The bacterial ribosome maturation factor RimM posed a mixed problem in recognition. Its site combined backbone groups available for hydrogen bonding, nonpolar patches and charged side chains, and a binder had to compensate for the water it displaced from each.

The target sequence was: MTKYISVGKILNFHGIQGEARVGYSKNQQDFFLSLNKVFVKKDNEYLPLNIISVRPNKNVLIVRFEGINSINDIIPYKGSLLFVEETVVRESLDEDEFLIDELVGLNVYDNDNGDKLGFVIGVSNNGASDLISIKTNSKKVCLVPFVKAIVPVVDIKNKKIMINNLEGLLE

The starting minibinder, 64 residues long, was: MPRRRARWNELSDEQVRLIVGLFAVLREKGYSPEEISRIVSGILAGLDGTLDELREKVREAIDQ

Modelled complex:
């Protein structure tokens, strides 16, 4: 099943020739600028919109879509969320980046002895840092810094992470 | 708009020790996991600096 990820919102028209003012997710301007196609959700369907041009304008993007040539064409889209396929987001990741949805649910193992320690239930991110929330075998929630010295292995394919269980970390 | 990405950072052994020590101190002071998350997240945001900058941020967090 194709998964779609929200990347922006059509806020309003821009001018009379079909351009749209588009809001985007924090820290995602460069990602949005790289896109050639987005989807709008209408009546539980994801409908493609090809991007002809996109340019920044202060805190929004000005976007021209293929086939949308007048203000009358854009008005029905006001308020619509814009999506991309998950694979597009995944392909844009740096080598040290992961989708949060890919991390949630991973099994957690001790890197030294292989014992299962719990599983990932979330990622806490308050604008700058990533802490993995782990539900331990004792049903407690512990926070683990998402750093290579503490989490030396992330294996999305086999649905596991390995951690160096430093004293005090999972307590 | 929800955040979608996590970054897998590389820290020196000394940076790791400082962060783990901070966790231990904050737990001993009785901070909740949510409060610890906010404090540590703010410090990790500045990890492009020197080790001395990290030590000072950790000290400031402990002194709050």
């Amino acid at each position: 099943m194709t998964k779609y990820i929200s990347v922006g919102k059509i806020l309003n028209f821009h001018g009379i020739q079909g351009e749209a003012r588009v809001g985007y997710s924090k820290n995602q301007q460069d990602f949005f600028l790289s896109l050639n196609k987005v989807f709008v959700k209408k009546d539980n369907e994801y409908l493609p919109l090809n991007i002809i041009s996109v340019r920044p304008n202060k805190n929004v993007l000005i976007v021209r879509f293929e086939g949308i040539n007048s203000i009358n064409d854009i008005i029905p889209y006001k308020g619509s969320l814009l999506f991309v396929e998950e694979t597009v987001v995944r392909e844009s990741l740096d080598e040290d980046e992961f989708l949060i949805d890919e991390l949630v649910g991973l099994n957690v193992y001790d890197n030294d002895n292989g014992d299962k320690l719990g599983f990932v239930i979330g990622v806490s991110n308050n604008g700058a840092s990533d802490l993995i929330s782990i539900k331990t075998n004792s049903k407690k929630v512990c926070l683990v810094p998402f750093v290579k010295a503490i989490v030396p292995v992330v294996d999305i394919k086999n649905k596991k992470i390995m951690i160096n269980n430093l004293e005090g970390l999972l307590e | 708009m929800p955040r979608r990405r996590a970054r897998w950072n590389e820290l020196s052994d000394e940076q790791v020790r400082l962060i783990v020590g901070l966790f231990a101190v904050l737990r001993e002071k009785g901070y909740s996991p949510e409060e610890i998350s906010r404090i540590v997240s703010g410090i990790l945001a500045g990890l492009d600096g020197t080790l001395d900058e990290l030590r000072e941020k950790v000290r400031e967090a402990i002194d709050q």

Nothing was measured experimentally; all structures and binding effects were computational predictions.

In the starting model, a short binder strand paired with the target backbone at F98, and the binder's W8 lay among target residues including F98, F146 and V154. Two binder helices covered the target's L131, P145 and I150. Each mutant was made from, and compared with, the best design so far, called the parent sequence.

R3Y+E10D left the binder's predicted affinity about the same. Binder residue 3 gave up a hydrogen bond to the target's N125 and settled against its I5, V7, F31, V89 and L99, hydrogen bonding to S6 and Q28. The binder's D10 met target K148. These new contacts brought no net benefit, and the parent sequence was kept.

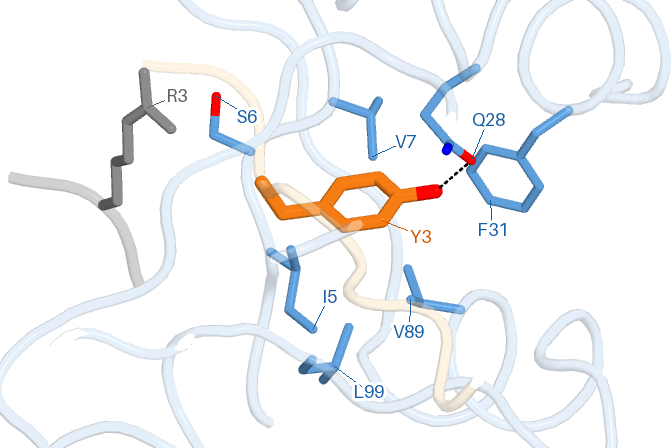
R3Y near target I5, V7, Q28, F31 and V89, with the old binder overlaid on the new pose (old side chain gray, new orange, target residues blue). Dashes in these pictures mark polar contacts in a single prediction; the description keeps to bonds found in a majority of the models.

Binding was modelled for A6G+R7T+P33K, which hurt it. The binder's A6 had rested against target D130 and F146, and its R7 had formed salt bridges with target D94 and E97. Glycine may have loosened the strand, but the mutant could not be placed reliably, so no cause could be assigned.

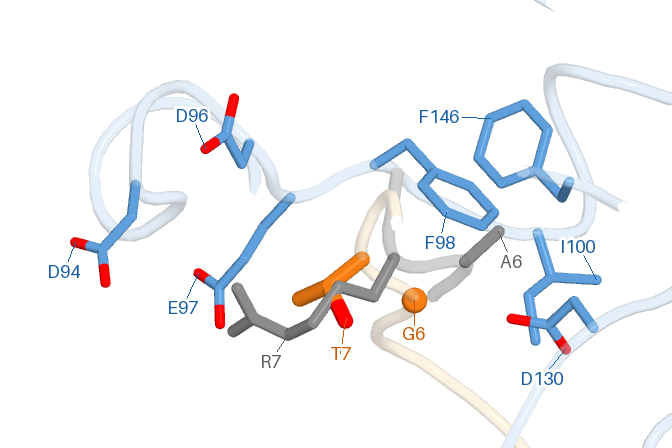
A6G and R7T beside target D94, E97, F98, D130 and F146.

Were the binder to take on R3I+F23W, the expected result would be no real change. Like tyrosine, isoleucine left the target's N125 for its V7, F31 and V89. The binder's W23 retained target P145 and also reached L169, suggesting room for a larger ring but little reward.

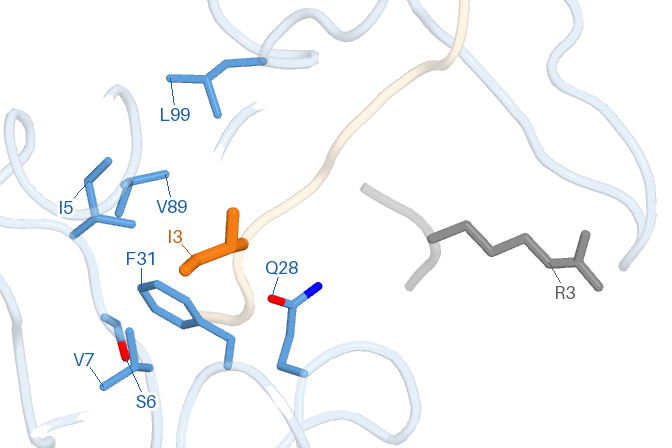
R3I near target V7, Q28, F31 and V89, with the old binder overlaid on the new pose.

M1S+R7K was evaluated, and the computed call was neutral. Binder residue 1 remained peripheral. Position 7 lost its salt bridges to target D94 and E97 but kept its backbone hydrogen bond to D130. Those ion pairs probably contributed little, as is common where water competes.

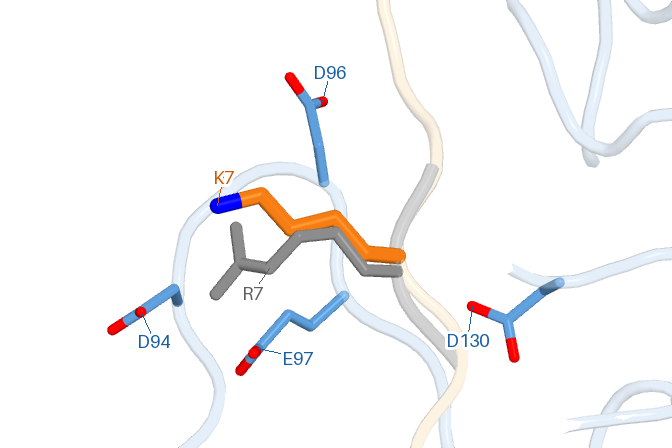
R7K beside target D94, D96, E97 and D130.

E10D+S41A+A45K made no appreciable difference to predicted binding. The binder's D10 and K45 turned glancing approaches into contacts with target K148 and G127, respectively, while residue 41 still only grazed target L131.

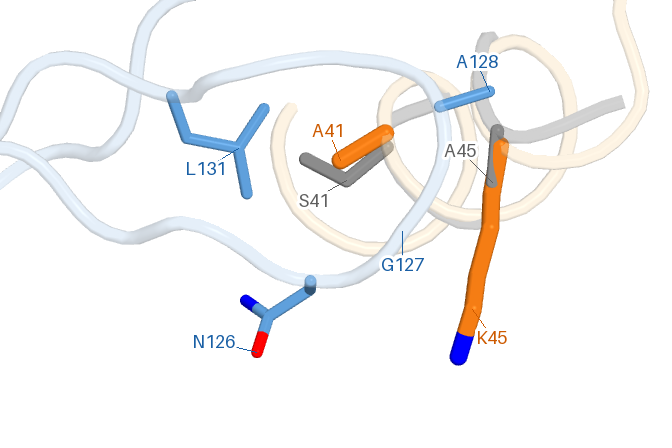
S41A and A45K near target N126, G127, A128 and L131, with the old binder overlaid on the new pose.

Binding was computed for R4Y+R7Q, which neither helped nor hurt. Binder residue 4 traded hydrogen bonds with target S6 and Q28 for contact with V7, F31 and V89. The binder's Q7 replaced the salt bridges with a hydrogen bond to the backbone of target D96. Both positions kept their own backbone bonds, and the starting design remained the parent sequence.

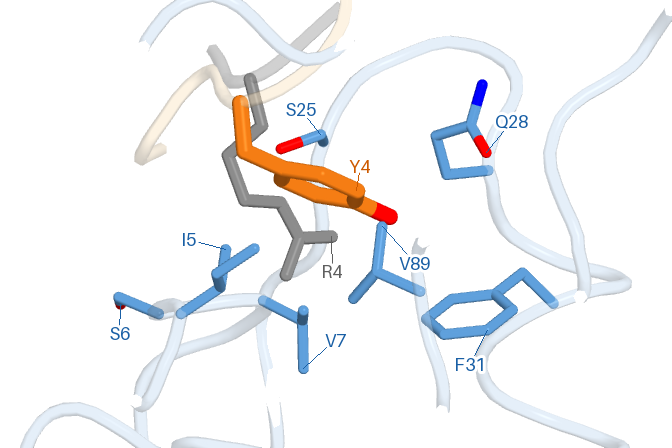
R4Y beside target I5, V7, Q28, F31 and V89.

With R3P+V40A, the predicted result was a large improvement, and this mutant became the parent sequence. Binder residue 3 moved from the target's N125 to its V89 and L99, and the neighboring P2 met target V7 and Q28. Shortening binder residue 40 removed its contact with target L131. Since tyrosine and isoleucine had reached the same patch without benefit, proline's restraint of the backbone may have mattered, although its effect was not separated from that of V40A.

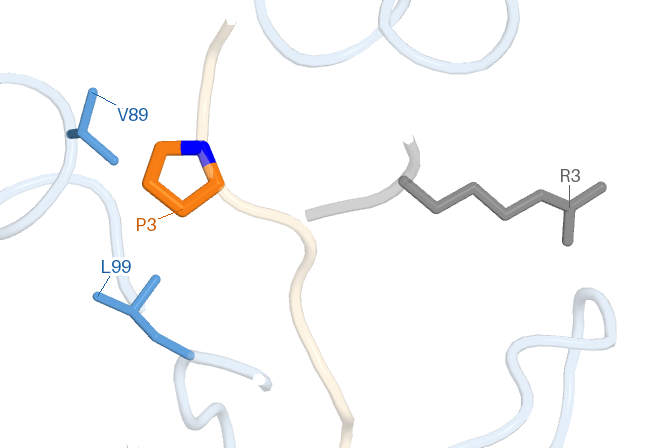
R3P beside target V89 and L99, with the old binder overlaid on the new pose.

M1S+N9T was assessed, and the prediction was favorable, so both substitutions were carried forward. Binder residue 1 lost a backbone hydrogen bond to target S6. Position 9 lost a hydrogen bond to target A128 while preserving backbone pairing with F146 and K148. The contacts did not explain the gain.

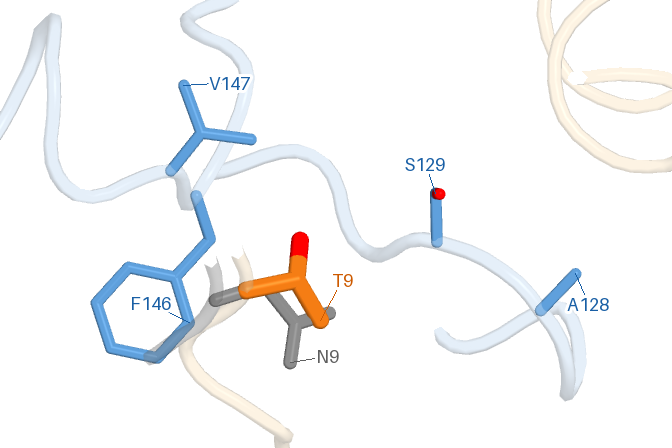
N9T beside target A128, S129, F146 and V147.

R4M+R5H+R7N left modelled binding essentially unchanged. The binder's M4 touched target I5, and its H5 lay against target L93 and E97. The salt bridges from positions 5 and 7 disappeared while backbone bonds to target I100 and D130 survived, again suggesting that charge was secondary here.

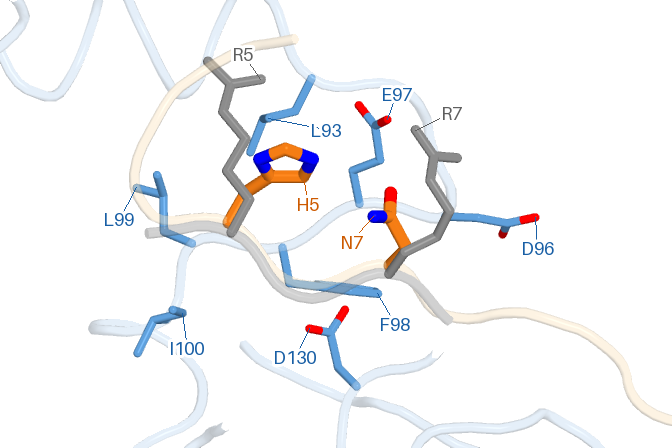
R5H and R7N beside target L93, D96, E97, F98 and D130.

Binding was predicted for W8L+P33L+D52E, which had little effect on it. Leucine at binder position 8 lost tryptophan's reach to target P152, V153 and V154 but still met F98, F146 and V147. The binder's L33 added target L143, and residue 52 stayed off the interface. Either leucine filled enough of the pocket, or gains elsewhere, including a salt bridge from binder E10 to target K148, compensated.

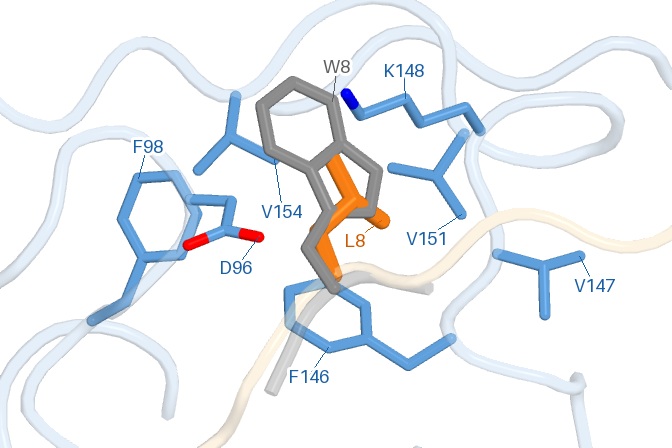
W8L among target F98, F146, V147, K148, V151 and V154.

Were the binder to adopt T9M+P33R, the expected result would be a loss of binding. Its M9 kept the backbone bonds and added target S129, while R33 touched target V141 and L143. Elsewhere, binder E10 and L44 lost target K148 and L131. Removing a branched threonine or placing charge against nonpolar residues could each have been costly.

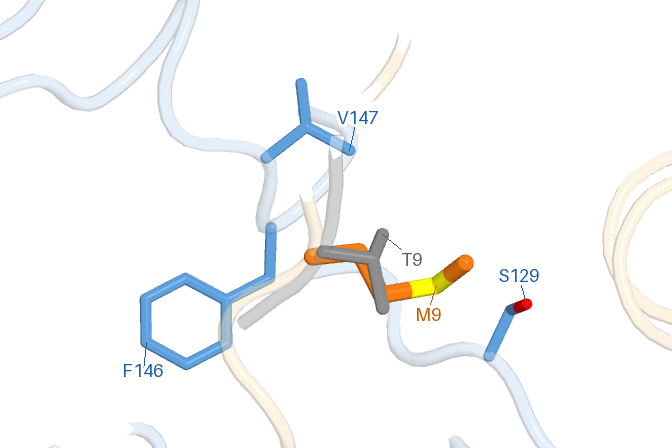
T9M beside target S129, F146 and V147.

E10Q+F23A was evaluated, and the computed call was strongly unfavorable. The binder's F23 had covered target L131, L143 and P145, whereas alanine scarcely reached L143. Binder residue 10 lost target K148, as did the backbone of T9. Uncovering the nonpolar patch was a likely cause, though E10Q may have shared the blame.

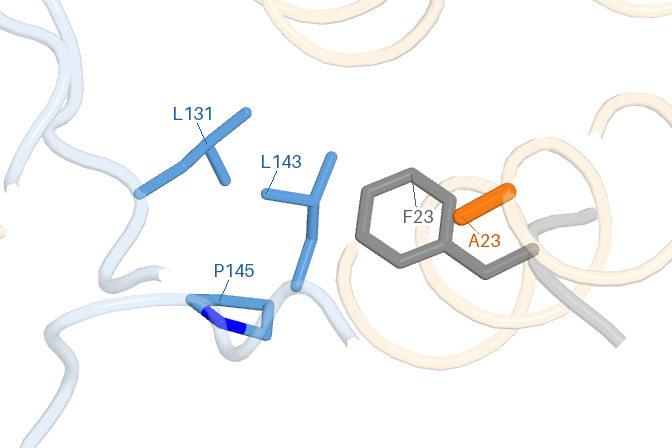
F23A facing target L131, L143 and P145.

R4I+R7K+S37A improved predicted binding and gave the new parent sequence. The binder's I4 nestled against target I5, Q28 and V89 while keeping its backbone bond to I100. Its K7 gave up the salt bridges, and residue 37 remained marginal. Isoleucine plausibly suited this largely nonpolar patch, but mutants with tyrosine or methionine there had been neutral, so either its particular shape or the accompanying substitutions mattered.

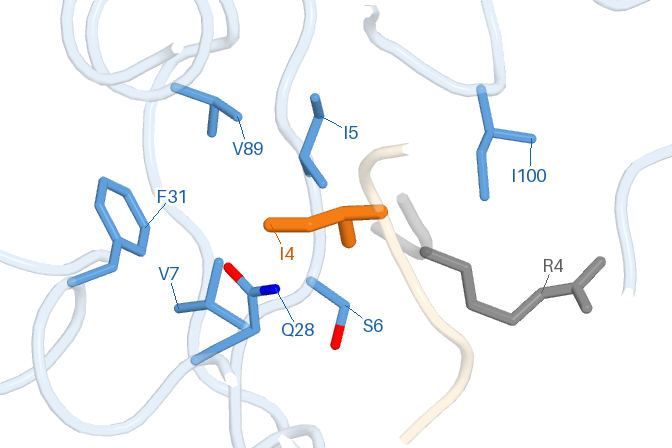
R4I beside target I5, Q28, V89 and I100.

Binding was modelled for R27M+L44D+A45H, which hurt it severely. Binder residue 27 lost its hydrogen bond to the backbone of target G168, residue 44 lost target L131, and H45 found no lasting partner. Methionine cannot replace arginine as a donor, and aspartate is a poor match for leucine, so either loss could have contributed.

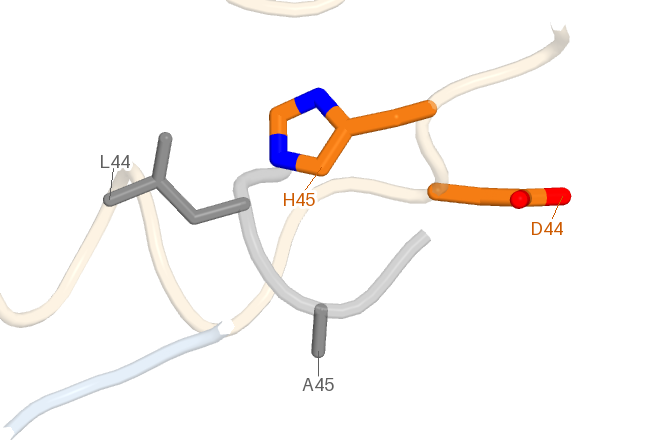
L44D and A45H, with the old binder overlaid on the new pose and no target residue near enough to draw.

With R27M+I36L, the predicted result was a large loss of binding. The binder's M27 touched target E167 instead of bonding to G168, and residue 36 lost target L143. Binder V16, V20 and F23 also lost contacts, suggesting that the helices had shifted. R27M was common to two severe losses, but was never tested alone.

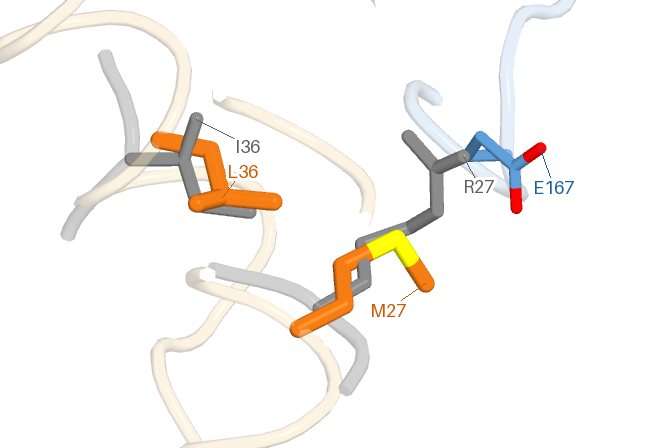
R27M and I36L with target E167, the old binder overlaid on the new pose.

A6G+K7R+F23E was assessed, and the prediction was strongly unfavorable. The binder's G6 kept its backbone bond to target F98 but no longer touched D130 or F146, while position 7 kept its contacts. Binder E23 retained only target L143, probably paying to bring a carboxylate onto a nonpolar surface.

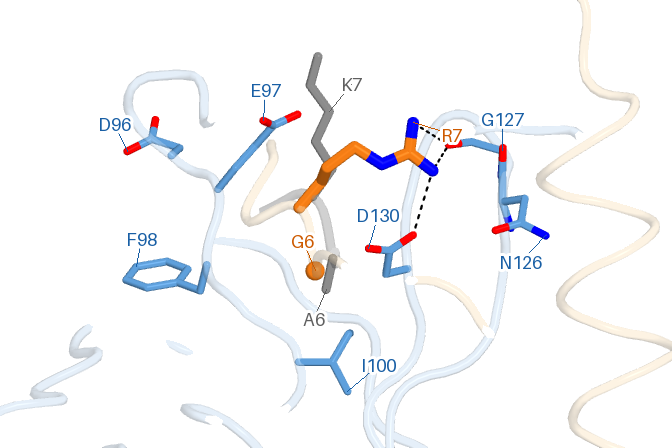
A6G and K7R beside target D96, E97, F98 and D130.

The best design overall carried M1S+R3P+R4I+R7K+N9T+S37A+V40A. It had a confidently modelled interface and was predicted to bind far better than the starting design.

Its sequence was: SPPIRAKWTELSDEQVRLIVGLFAVLREKGYSPEEIARIASGILAGLDGTLDELREKVREAIDQ

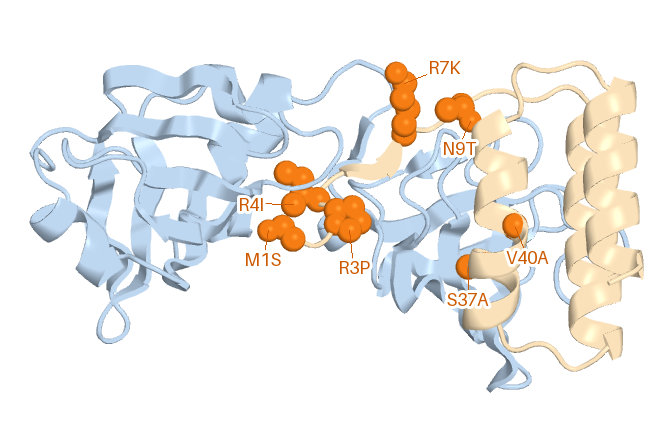
The final complex, with the target pale blue, the binder pale orange and side chains that differ from the start as orange spheres.

The predictions favored a binder whose residues 4 to 9 made backbone hydrogen bonds to target I100, F98, D130, D96, F146 and K148. Along this segment they favored alanine at 6, a large nonpolar residue at 8 and threonine at 9, preceded by proline at 3 and isoleucine at 4. Salt bridges from positions 5 and 7 appeared dispensable. On the helices, they favored an aromatic ring at 23 over target L131, L143 and P145, arginine at 27 to reach the backbone of target G168, and isoleucine at 36 and leucine at 44 for nonpolar contact. Because substitutions always came in groups, these preferences remained inferences. The changes to avoid were those found in mutants predicted to bind worse, chiefly glycine at 6, methionine at 9 or 27, a small or acidic residue at 23, a basic one at 33, leucine at 36 and aspartate at 44.